# Substitutions in a minibinder against aspartate 1-decarboxylase

The starting design is a helical minibinder of 94 residues, set against aspartate 1-decarboxylase from Actinomycetes. All structures and outcomes here are computed predictions, not laboratory measurements.

Target sequence: MMTGKIHRATITGADLHYVGSVTVDADLLDAADILPGEAVDIVDVTNGARLTTYTIPAERGSGELQINGAAAHLVHKGDIVILIAYGELDDVHARTYTPHVVFVDENNAIIETSDEPGQVPDNATGLVSSGQPFADYRSGYNSSESETTK

Starting binder: SRRRIMEEVIELLIEALEELIEEAEKHNMSDEEIVELIRKKKENLEKSLDSPEARRFARSMFDNLIEDVKVGGKEMLEYYKKQMKRALEFYENQ

This is the structural model for those sequences.
Amino acid sequence: MMTGKIHRATITGADLHYVGSVTVDADLLDAADILPGEAVDIVDVTNGARLTTYTIPAERGSGELQINGAAAHLVHKGDIVILIAYGELDDVHARTYTPHVVFVDENNAIIETSDEPGQVPDNATGLVSSGQPFADYRSGYNSSESETTK
Amino acid sequence: SRRRIMEEVIELLIEALEELIEEAEKHNMSDEEIVELIRKKKENLEKSLDSPEARRFARSMFDNLIEDVKVGGKEMLEYYKKQMKRALEFYENQ
């Protein structure tokens, strides 16, 4: 079961010659309920690559997100990624569990957290839900006069 | 607790890395021999872990270590050990 997500964060470094892992600002890990060492799937939105690695904490407030080792061949600094954590929950907790989704700005600073994966928080202007269009932002489609004149 | 489980896995990984370093030096092992020994450690440790999260951590670390040893040689064992010790210190300071 997905337990946490860091949504559309920016890769700040990719180093082939460093220990294979992903180094992440510990504030992001805390907000997504990811413990250091826990494995994540990383989806690169920019190029479509997918990989699994384990997390290592970076300094809090740094905005660090660095992909190291052989995985650095798959990604580039500046790529937009989604980090996805999975956990095992018993039947009772699985029925009521809500994943911790973290939304960040271009500096990987936390804008908001949400219990609904892929949703853009109401106060996060300039962000769009991954793969899920809202009502047309510019046209106001849901206020269509054609519905009322019929 | 989930936190305590992850701390214990880190301790086990450090121990495994220390054993790998000792064996590689004692027998003057080639990179290919070290990779095979890592595979054995991976298999044994994974089978001994009850937590799916612990198994995923161990698997990911050993898989990455195998690839890094193929490229950078046995020196990577020390770098992984240092990384794991720093991760354990992070847990101790929370």

The binder's helix 1 lies beside target Asp33, Leu35 and Glu38. Helix 3 reaches from target Glu88 across Tyr54 to Gly20, and helix 4 runs from target Val19 past Ile56 to Pro36 and Pro57. Each variant is compared with the parent sequence, meaning the best design so far.

## Tyr80 to Lys, Gln94 to Asn

Does changing Tyr80 to Lys and Gln94 to Asn weaken binding?

Result: Yes, it is predicted to. Tyr80, on helix 4, rests against target Val19 and hydrogen-bonds to the Gly20 backbone. Lysine meets target Tyr54 instead, and helix 3 loses contact with target Glu88. These losses probably outweigh the new hydrogen bond from terminal Asn94 to target Arg60.

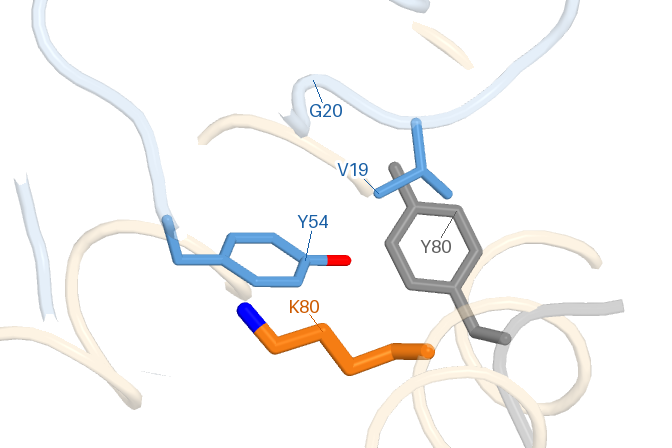
Tyr80 to Lys, with the old side chain gray, the new one orange, and target Val19, Gly20 and Tyr54 blue. Only one of the repeated predictions is pictured each time, with dashes for its possible hydrogen bonds; the description keeps to bonds found in a majority of the models.

## Glu53 to Trp, Gln83 to Ala

Would Glu53 to Trp with Gln83 to Ala be a gain or a loss?

Result: A predicted loss. On helix 3, Trp53 trades a hydrogen bond to the target's Glu88 backbone for packing there. On helix 4, Ala83 still touches target Val19 but gives up hydrogen bonds to Ser21 and Tyr54 and contact with Ile56. Either substitution could be responsible.

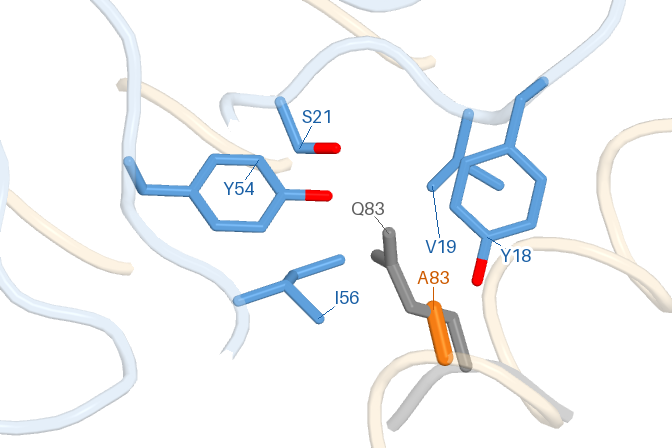
Gln83 to Ala beside target Val19, Ser21, Tyr54 and Ile56.

## Arg56 to Lys

If we change Arg56 to Lys, do we lose affinity?

Result: Yes, modelled affinity falls. Arg56, on helix 3, lies against target Tyr86, whereas lysine only grazes target Ala39. Both are positive, so arginine's reach and flat guanidinium group may be what suit the aromatic ring.

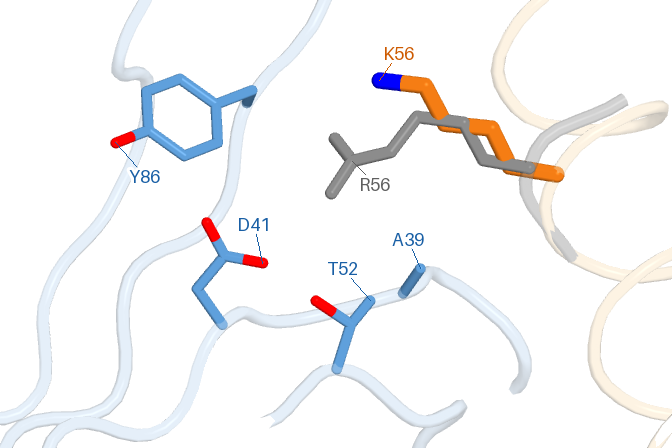
Arg56 to Lys near target Ala39 and Tyr86.

## Phe57 to Ala, Gln94 to Asn

Does Phe57 to Ala with Gln94 to Asn help or harm?

Result: Neither, really; predicted binding is similar, and the parent sequence stays. Alanine gives up the helix 3 ring's packing against target Gly37 and Tyr54, while Asn94 again hydrogen-bonds to target Arg60. The ring may be dispensable, or the new bond may offset its loss.

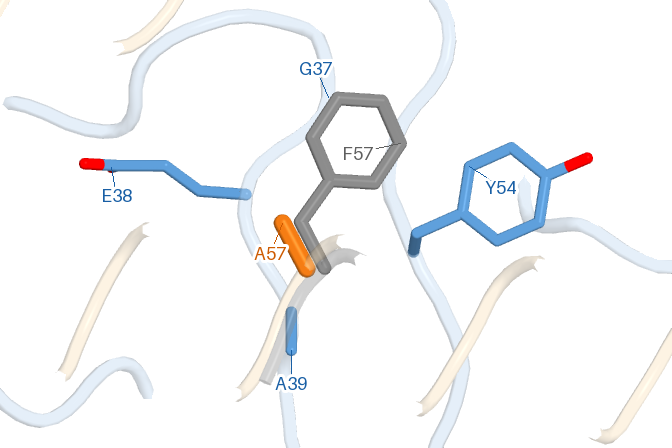
Phe57 to Ala near target Gly37 and Tyr54.

## Glu53 to Lys, Phe57 to Leu

Where does Glu53 to Lys with Phe57 to Leu land relative to the parent sequence?

Result: Below it in predicted binding. Leu57 preserves the ring's contacts. Lys53 exchanges the backbone hydrogen bond at target Glu88 for one at Tyr86 and forms a salt bridge with target Glu38. Binder Arg2 loses its own bridge there, suggesting that the positive charges compete.

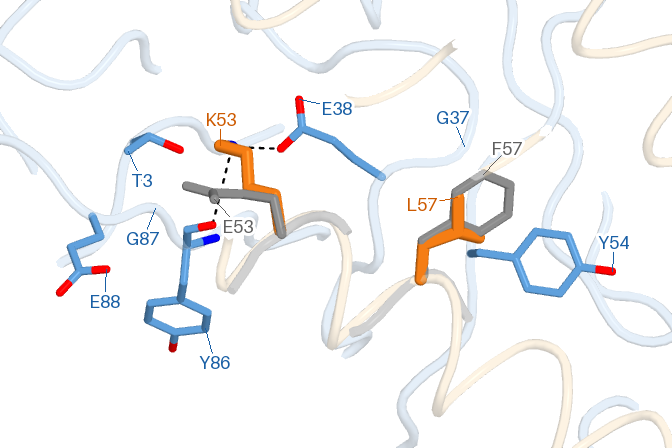
Glu53 to Lys and Phe57 to Leu near target Glu38, Tyr54, Tyr86 and Glu88.

## Arg2 to Glu, Gln83 to Glu

Is Arg2 to Glu with Gln83 to Glu positive, negative or null for affinity?

Result: Strongly negative, as modelled. Arg2, on helix 1, forms salt bridges with target Asp33 and Glu38; glutamate removes them and brings like charges together. Glu83 keeps its hydrogen bonds to target Ser21 and Tyr54, making position 2 the likelier cause.

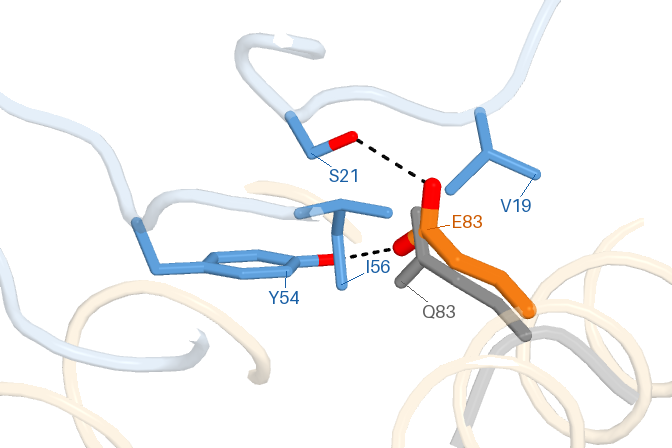
Gln83 to Glu beside target Ser21 and Tyr54.

## Arg2 to Asp, Tyr79 to Phe

Does Arg2 to Asp with Tyr79 to Phe weaken binding?

Result: Yes, predicted binding drops sharply. Short, acidic Asp2 loses the salt bridges and only brushes target Leu35. Position 79, on helix 4, scarcely reaches target Val19 with either ring, which again points to position 2.

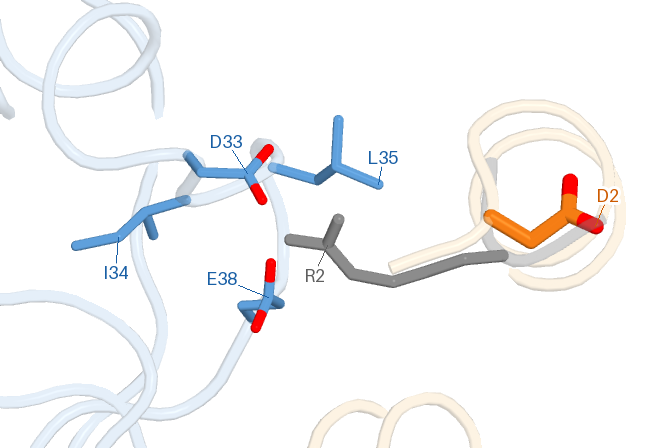
Arg2 to Asp near target Asp33, Leu35 and Glu38.

## Tyr80 to Lys

Would Tyr80 to Lys alone be a gain or a loss?

Result: A large computed loss. Lysine gives up tyrosine's hold on target Val19 and Gly20, the binder shifts, and its contacts with target Glu88 disappear. The tyrosine appears to help seat the whole binder.

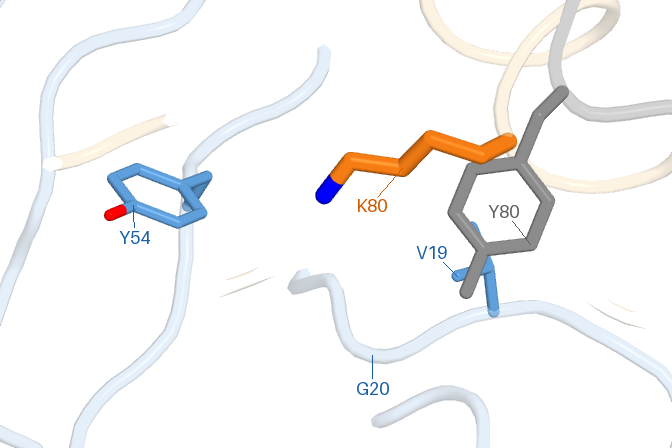
Tyr80 to Lys beside target Val19, Gly20 and Tyr54.

## Asn64 to Pro

If we change Asn64 to Pro, do we lose affinity?

Result: Yes, predicted affinity falls steeply. Asn64 hydrogen-bonds to target Thr53 and the Gly20 backbone and touches Tyr54. Proline keeps only packing against target Gly20, and the binder moves. Proline cannot donate hydrogen bonds and may also distort helix 3.

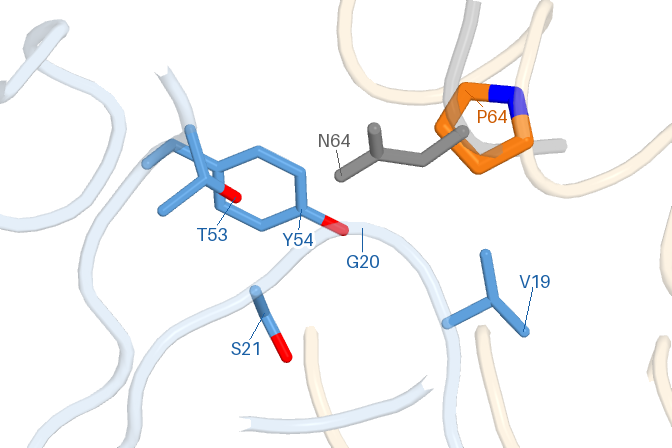
Asn64 to Pro near target Gly20, Thr53 and Tyr54.

## Met6 to Gln, Pro52 to Ala

Does Met6 to Gln with Pro52 to Ala help or harm?

Result: It harms modelled binding greatly. Met6, on helix 1, covers target Leu35, Gly37 and Glu38; the more polar glutamine loses Gly37. On helix 3, Ala52 touches target Glu88 as proline does. Such modest contact changes do not explain the size of the loss.

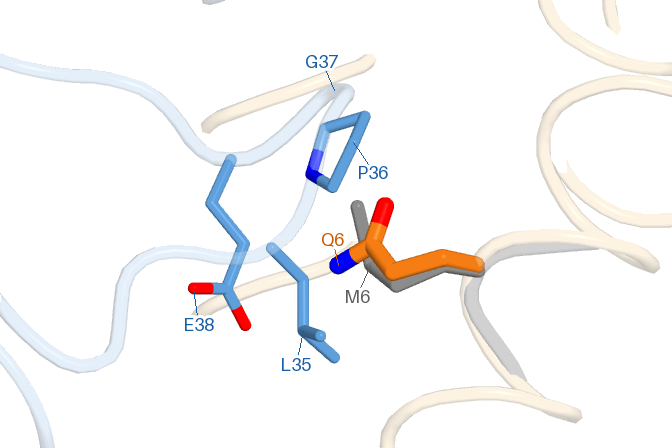
Met6 to Gln near target Leu35, Gly37 and Glu38, with the old binder overlaid on the new pose.

## Arg2 to Leu, Met6 to Lys

Where does Arg2 to Leu with Met6 to Lys land relative to the parent sequence?

Result: Far below it, by prediction. This variant cannot be placed reliably on the target, so its contacts are unknown. Removing both arginine's salt bridges and methionine's nonpolar packing plausibly unseats helix 1.

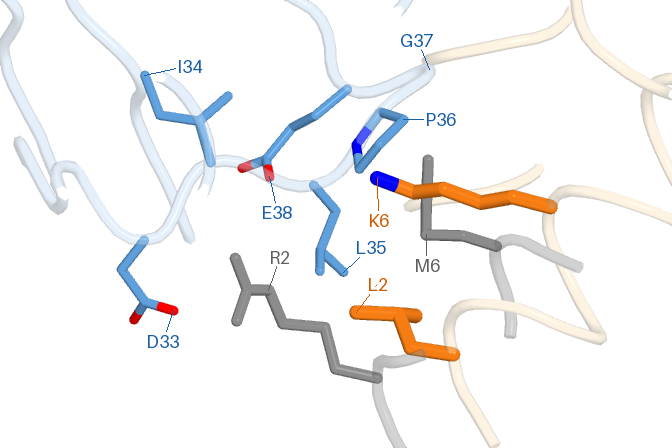
Arg2 to Leu and Met6 to Lys, with target Asp33, Leu35 and Glu38.

## Arg2 to Tyr, Met76 to Leu

Is Arg2 to Tyr with Met76 to Leu positive, negative or null?

Result: Very negative for expected affinity. Tyr2 still contacts target Leu35 but cannot form salt bridges, suggesting that bulk is no substitute for charge. Position 76, on helix 4, stays marginal, skimming target His17 instead of Val19.

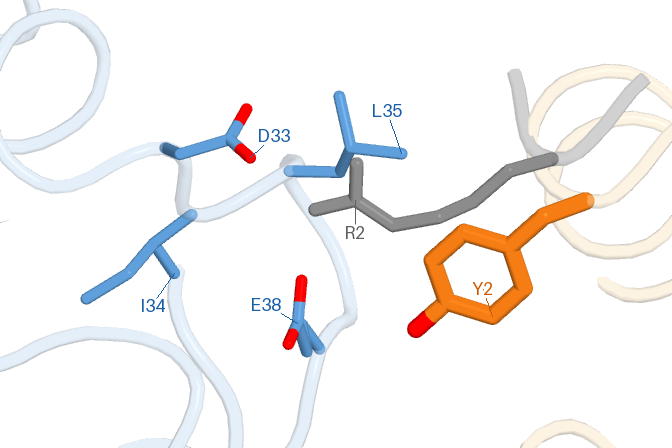
Arg2 to Tyr near target Asp33, Leu35 and Glu38.

## Met76 to Lys, Phe90 to Trp

Does Met76 to Lys with Phe90 to Trp weaken binding?

Result: No, it strengthens predicted binding, and this variant becomes the parent sequence. Lys76 replaces a marginal contact with a hydrogen bond to the target's His17 backbone. Further along helix 4, Trp90 loses target Ala26 but stays against Pro36 and Pro57, whose rings may suit a broader aromatic face. Neither substitution can be credited alone.

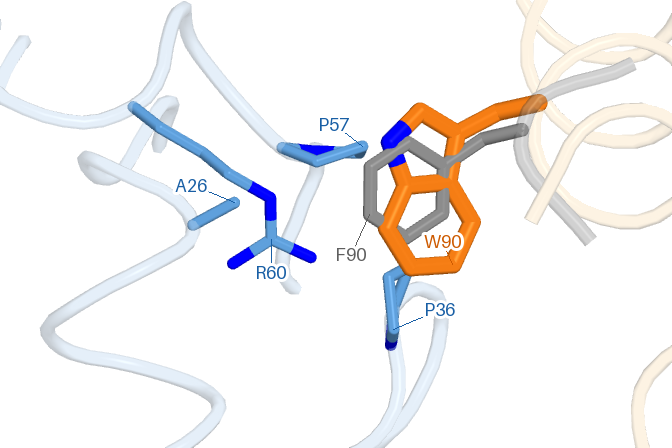
Phe90 to Trp near target Ala26, Pro36 and Pro57.

## Tyr80 to Arg

Would Tyr80 to Arg be a gain or a loss?

Result: A large predicted loss. Arginine keeps the contacts with target Val19 and Gly20 and adds a hydrogen bond to Tyr54. However, binder Glu53 and Ser60 lose their hydrogen bonds to the target backbone. As with lysine, a flexible positive side chain here seems to disturb the fit elsewhere.

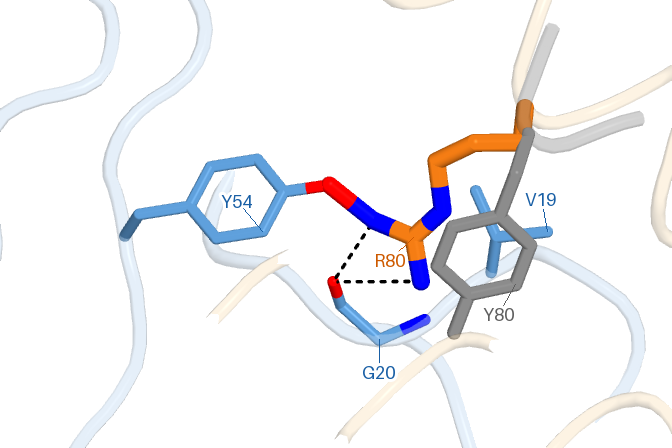
Tyr80 to Arg beside target Val19, Gly20 and Tyr54.

## Ala87 to Leu

If we change Ala87 to Leu, do we lose affinity?

Result: No, we gain predicted affinity, and Leu87 joins the parent sequence. Alanine, on helix 4, hardly reaches target Ile56, whereas leucine nestles among target Pro36, Ile56 and Pro57. Filling this nonpolar space probably explains the gain, which comes although binder Lys76 loses its hydrogen bond.

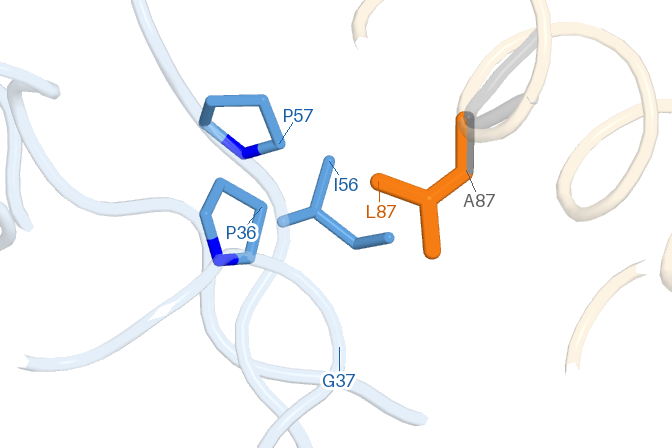
Ala87 to Leu near target Pro36, Ile56 and Pro57, with the old binder overlaid on the new pose.

## Met76 to Lys, Ala87 to Leu and Phe90 to Trp together

The best design overall by predicted binding carries these substitutions: SRRRIMEEVIELLIEALEELIEEAEKHNMSDEEIVELIRKKKENLEKSLDSPEARRFARSMFDNLIEDVKVGGKEKLEYYKKQMKRLLEWYENQ

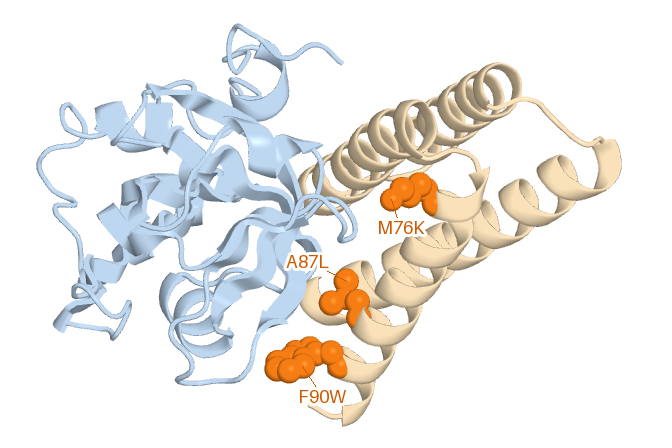
The final complex, with the target pale blue, the binder pale orange and the substituted side chains as orange spheres.

The predictions favor arginine at binder position 2, facing target Asp33 and Glu38, with methionine nearby at 6, although neither position is varied alone. Around target Gly20, Ser21 and Tyr54, they favor neutral hydrogen-bonding side chains: binder Asn64, Tyr80 and, less certainly, Gln83. The target's Pro36, Ile56 and Pro57 patch suits nonpolar bulk, with leucine at binder position 87 and an aromatic ring at 90. Arginine is preferred to lysine at 56, though its packing against target Tyr86 is absent from the final model.

The same predictions argue against acidic or uncharged replacements for binder Arg2, proline at 64, positive side chains at 80, and possibly a lysine at 53 that competes for target Glu38.